Mutations in an antibody Fv against a metal-binding protein from Pseudomonadota

The target is a metal-binding protein from Pseudomonadota, possibly a single domain of it.

Target sequence: MKVTILSALFIGLATSSVWAATDATVVDVYKSPTCGCCEKWIDHLKANGFTVRSHNTNNVVEYKSRLGVPPGYGSCHTAEVGGYLVEGHVPAKEIKRLLKEHPRARGLAVPGMPMDSPGMEMGGHKGAYEVFLVNRDGSTRTYAKY

Starting Fv, numbered sequentially along each chain: VH: EVQLVESGGGLVQPGGSLRLSCAASEFTFSFYFMSWVRQAPGKGLEWVSVIYTVIQIYYADSVKGRFTISRDNSKNTLYLQMNSLRAEDTGVYYCARLEGGSPVYWGQGTLVTVSS VL: DIQMTQSPSSLSASVGDRVTITCQASQDISKWLNWYQQKPGKAPKLLIFDAKSLQTGVPSRFSASGSGTDFTFTISSLQPEDIATYYCHQHYSYPRTFGQGTRLEIK

All structures and binding outcomes here are computed predictions, not experimental measurements.

The first candidate, VH F31L + VH V104F, is a large predicted setback from the starting design. Originally, VH F31 rests against target V61 and K64, while VH V104 only grazes target T34. The mutant has no reliable placement on the target, and the lost ring cannot be separated from the added one as the cause.

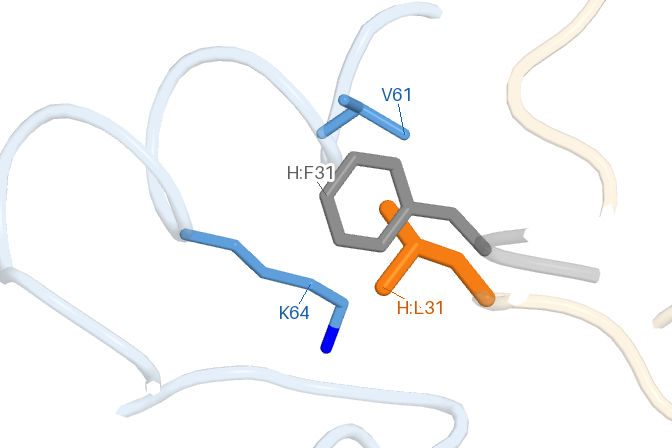
VH F31L beside target V61 and K64, with the old side chain gray, the new one orange and target residues blue. The close-ups each come from a single predicted structure, whose polar contacts are dashed; the text counts only contacts that most of the models share.

Checked in silico, VH G100I looks like a major downgrade. This CDR-H3 glycine lies just within reach of target C35, C37, C76 and M113, and with isoleucine the complex cannot be modeled with confidence. A branched side chain probably finds no room there.

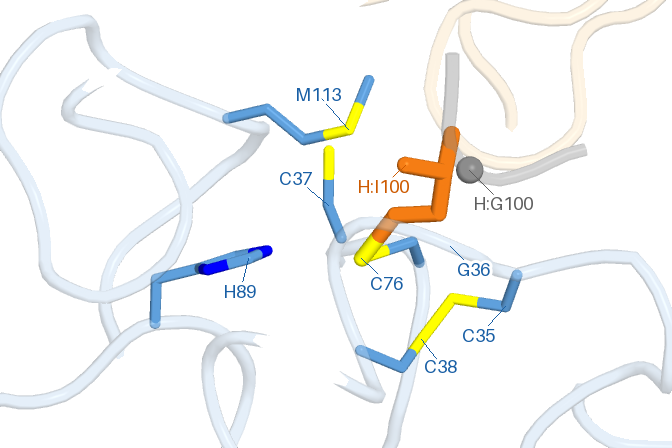
VH G100I with nearby target residues, including C35, C37, C76 and M113.

With VH G100L, predicted binding drops sharply. Moving the branch farther from the backbone still gives no dependable complex. The site beside the target's cysteines seems to need either glycine's small size or its backbone flexibility.

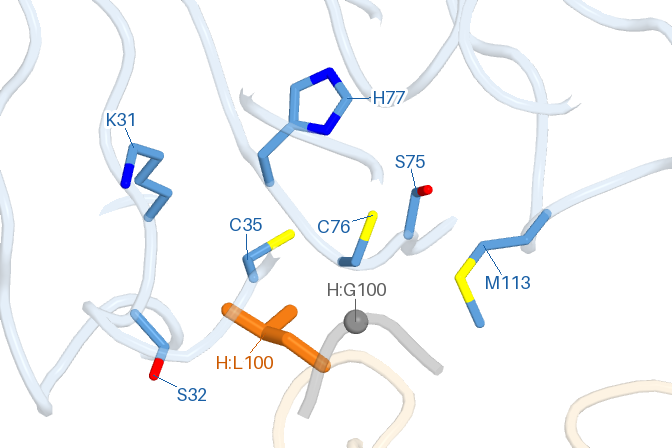
VH G100L with nearby target residues, including C35, C76 and M113.

Modeling suggests that with VH F33M + VL Y94T the Fv roughly retains its affinity. VH F33 covers target S75, C76, G112 and M113, whereas methionine keeps only M113. VL residue 94 shifts from target M115 to M122. VH T53 loses target P111, but VH Y52 gains contact with target G112 and a hydrogen bond to the target G74 backbone, which may compensate. The starting design remains the running best.

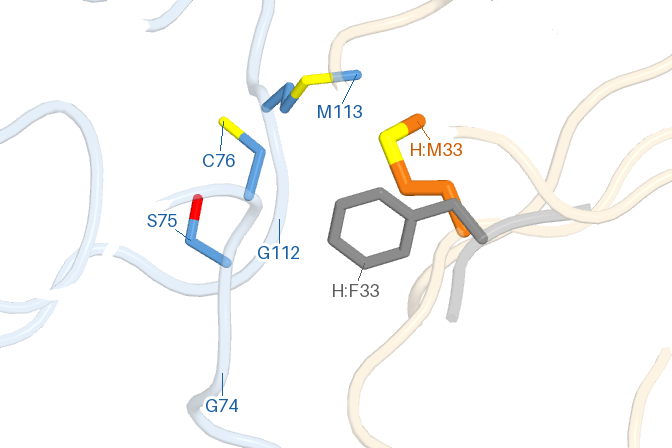
VH F33M beside target G74, S75, C76, G112 and M113.

The VL Q55L variant is predicted to bind the target better and becomes the running best. Glutamine and leucine alike only brush target T34 from CDR-L2. Elsewhere, VH Y52 gains target M120, and VH E99 exchanges its hydrogen bond to target T34 for close packing. These small shifts do not clearly explain the gain.

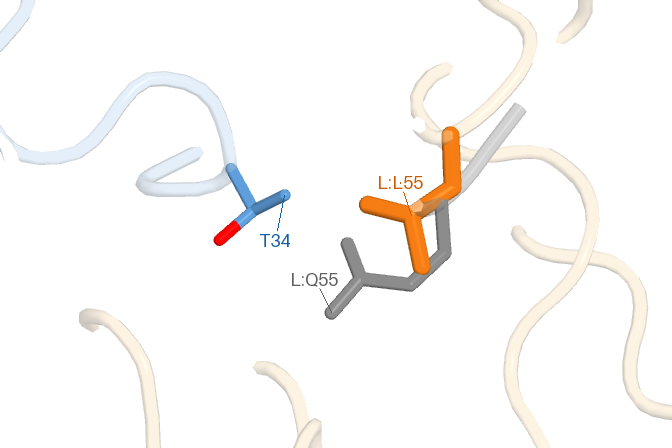
VL Q55L beside target T34.

VH P103L, added to that design, is a severe predicted setback. The proline makes no persistent target contact, yet the leucine variant has no trustworthy bound arrangement. Contacts do not account for this, although an effect on the shape of CDR-H3 is possible.

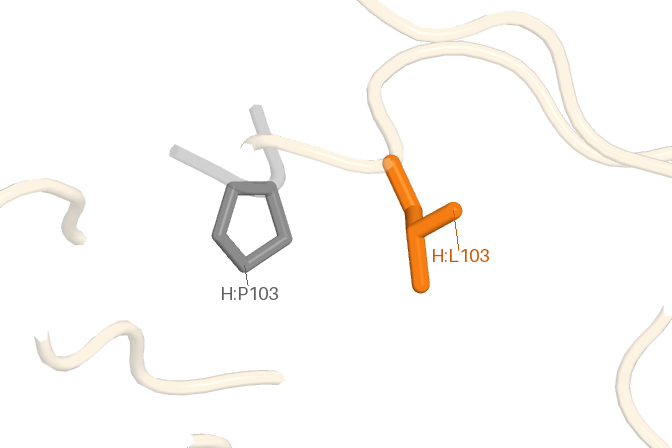
VH P103L, with no target residue close enough to be drawn.

In silico, VH T53D + VL H91F looks like a steep downgrade. In the running best, VH T53 lightly touches target G112, and VL H91 forms a backbone hydrogen bond to target K40. The mutant's position is uncertain, and either the new charge in CDR-H2 or the larger ring in CDR-L3 could be responsible.

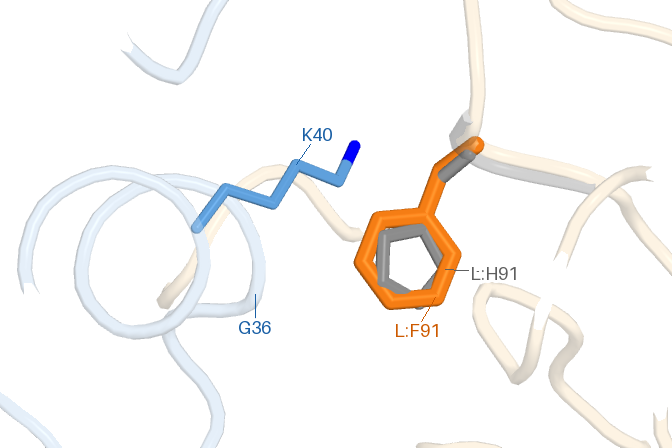
VL H91F near target G36 and K40, with the variant laid onto the earlier design's pose.

Given VH F31D + VH Y52W, computed binding falls far below the running best. VH F31 lies against target V61 and K64, and VH Y52 against target M113 and M120, but the mutant yields no credible complex. Aspartate gives up nonpolar surface and tryptophan may crowd the methionines, though neither effect is isolated.

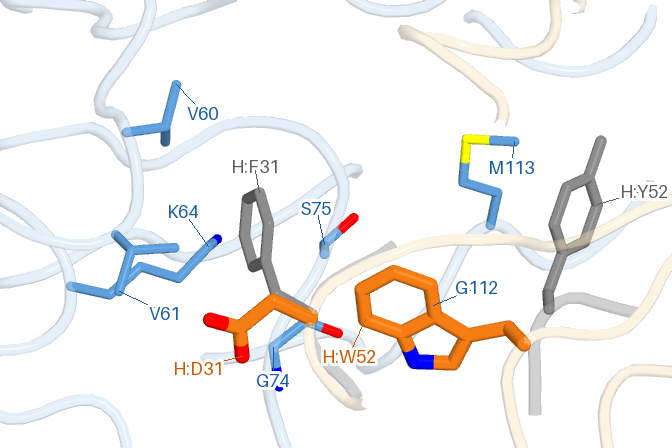
VH F31D + VH Y52W with nearby target residues, including V61, K64 and M113.

Modeling suggests that with VH G101L the Fv gains substantial affinity, making this the running best. Glycine only skims target C37 and M113, whereas leucine nestles against both and reaches M120 and M122. These sulfur-containing side chains offer a nonpolar surface that suits leucine, and burying it probably drives the gain. Elsewhere, VH T28 picks up target V61, VH F31 adds target V69, and VL W32 moves from target E39 to M122. VH Y52 loses target M120, and VH Q56 loses target G112.

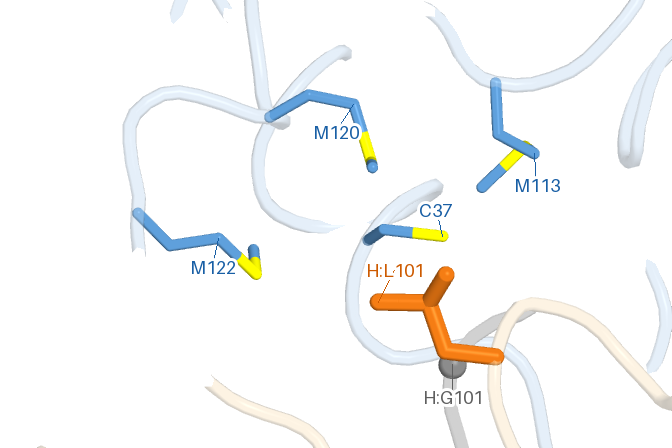
VH G101L among target C37, M113, M120 and M122.

The VH F31Y variant is expected to bind about as well as the running best and is not kept. Tyrosine preserves the contacts with target V61 and K64 but not V69, and the salt bridge between VL K31 and target E39 disappears. The shared ring appears sufficient, with no net benefit from the hydroxyl.

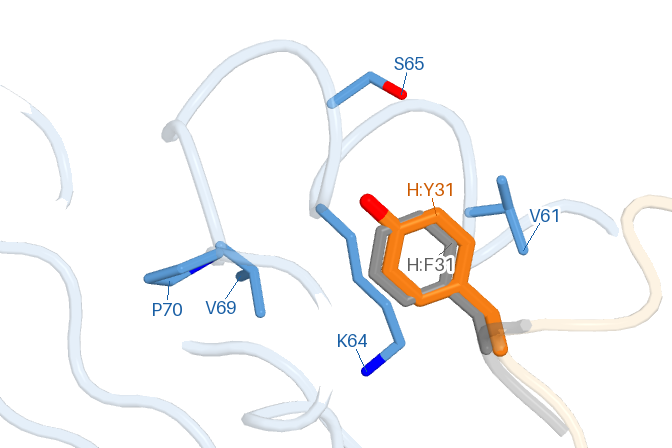
VH F31Y with nearby target residues, including V61, K64 and V69.

VH G100Q + VH L101Q amounts to a large predicted setback. No reliable complex remains to show what replaces the close approach of VH G100 to the target's cysteines or the packing of VH L101 among its methionines. Enlarging residue 100 may suffice, as with isoleucine and leucine, so the cost of a polar residue 101 is unresolved.

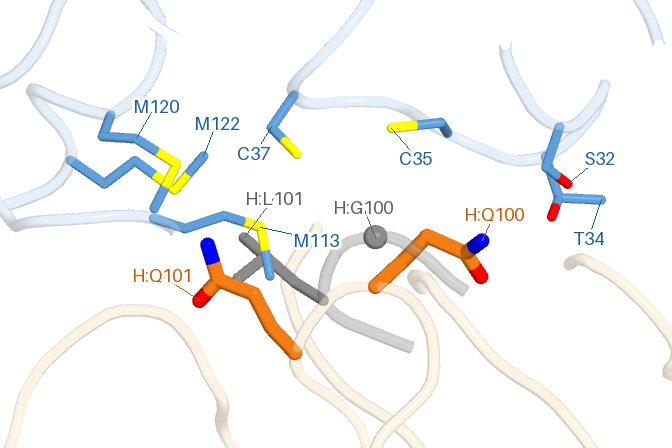
VH G100Q + VH L101Q with nearby target residues, including C35, C37, M113, M120 and M122.

Evaluated in silico, VH F33S looks like a downgrade. The ring spans target S75, C76, G112 and M113, while serine makes only marginal contact with M113. Since methionine is tolerated in the earlier double mutant, the position probably needs nonpolar bulk more than aromaticity.

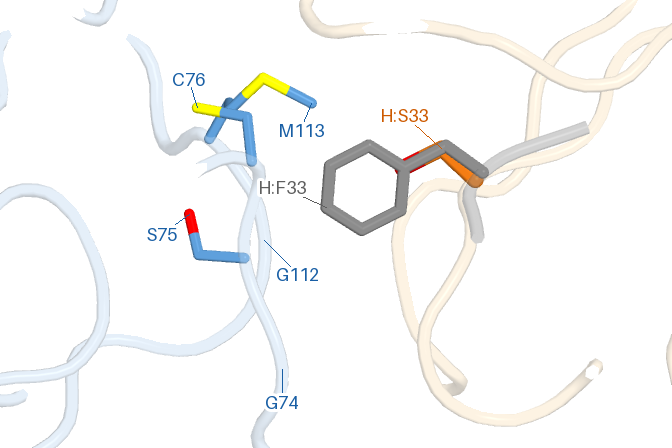
VH F33S beside target G74, S75, C76, G112 and M113.

With VH P103L + VL Y94F, predicted binding rises, and both mutations enter the running best. VH residue 103 still has no lasting target contact. VL Y94, which by this stage touches target H125 and shares a backbone hydrogen bond with it, gives way to a phenylalanine against target M115, a natural partner for a nonpolar ring. VL D50 gains a hydrogen bond to the target G36 backbone, while VL K31 loses its salt bridge to target E39. Neither mutation can be credited alone. The contrast with VH P103L by itself suggests that its effect depends on context, perhaps on VH L101 or VL F94.

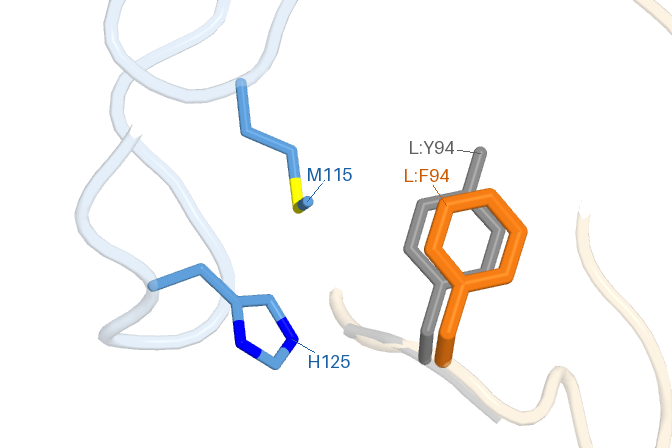
VL Y94F beside target M115 and H125.

Modeling indicates that with VH E99D the Fv keeps about the same affinity, and the running best stands. Glutamate hydrogen-bonds to target S32 and contacts both S32 and T34. The shorter aspartate still touches S32 but loses the rest, so that hydrogen bond seems to contribute little overall.

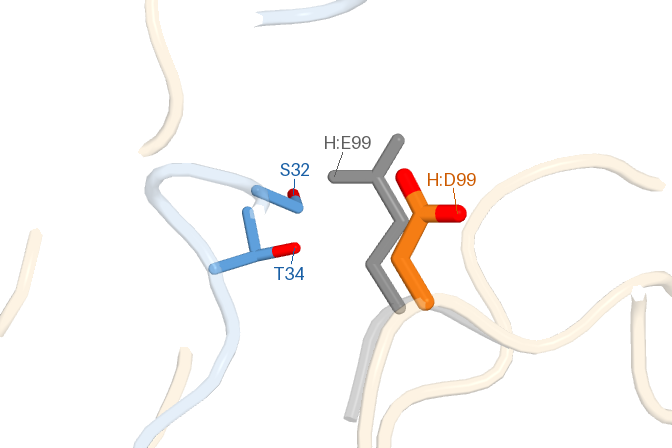
VH E99D beside target S32 and T34.

The VH Y58G + VL F49Q variant is predicted to bind much worse. It removes the VH ring lying on target M115 and the VL framework ring lying on target T34, and the Fv can no longer be placed with confidence. Either loss could contribute.

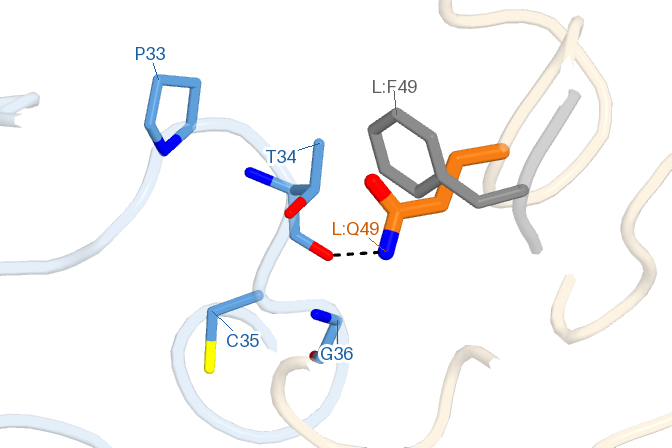
VL F49Q beside target P33, T34, C35 and G36.

VH Y58V is a predicted setback. Tyrosine reaches target M115 from CDR-H2, but valine holds no stable target contact. VH E99 also loses its packing against target S32, and VL S93 its hydrogen bond to target H125. Valine is nonpolar but apparently too short, consistent with the result for the glycine-containing pair.

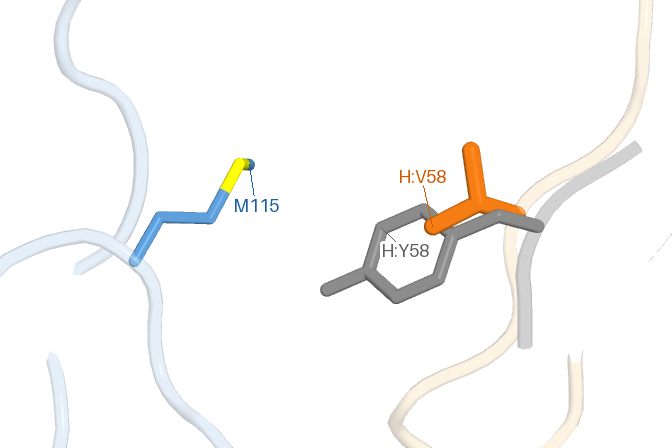
VH Y58V beside target M115.

The best design overall carries VH G101L + VH P103L + VL Q55L + VL Y94F. It has a confidently modeled interface and is predicted to bind far better than the starting Fv.

Final sequence: VH: EVQLVESGGGLVQPGGSLRLSCAASEFTFSFYFMSWVRQAPGKGLEWVSVIYTVIQIYYADSVKGRFTISRDNSKNTLYLQMNSLRAEDTGVYYCARLEGLSLVYWGQGTLVTVSS VL: DIQMTQSPSSLSASVGDRVTITCQASQDISKWLNWYQQKPGKAPKLLIFDAKSLLTGVPSRFSASGSGTDFTFTISSLQPEDIATYYCHQHYSFPRTFGQGTRLEIK

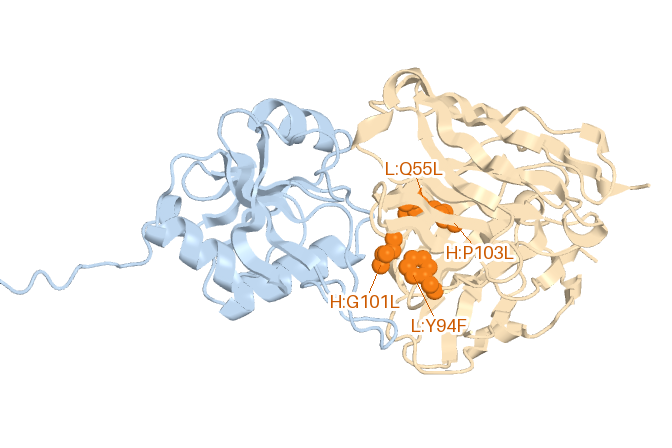
The whole final complex, with the target pale blue, the Fv pale orange and the side chains that differ from the start as orange spheres.

Against this target, the predictions favor nonpolar coverage of its methionine-rich loop and nearby cysteines. The clearest case is leucine at VH 101, against target C37, M113, M120 and M122. They also favor a bulky nonpolar residue at VH 33 near target M113, a ring at VH 58 long enough to reach target M115, and phenylalanine or tyrosine at VH 31 against target V61 and K64. Leucine is preferred to glutamine at VL 55, near target T34. Phenylalanine at VL 94, also on target M115, is supported only together with leucine at VH 103.

Among polar positions, VH 99 accepts either acidic residue. VH Q56 hydrogen-bonds to the backbone of target P111 and M113, and VL D50, Y92 and S93 to target G36, G123 and H125 respectively, although these positions are untested. The predictions argue against replacing glycine at VH 100 with a large side chain, shrinking VH 33 or VH 58, and assuming that a CDR-H3 residue without target contacts can be changed freely.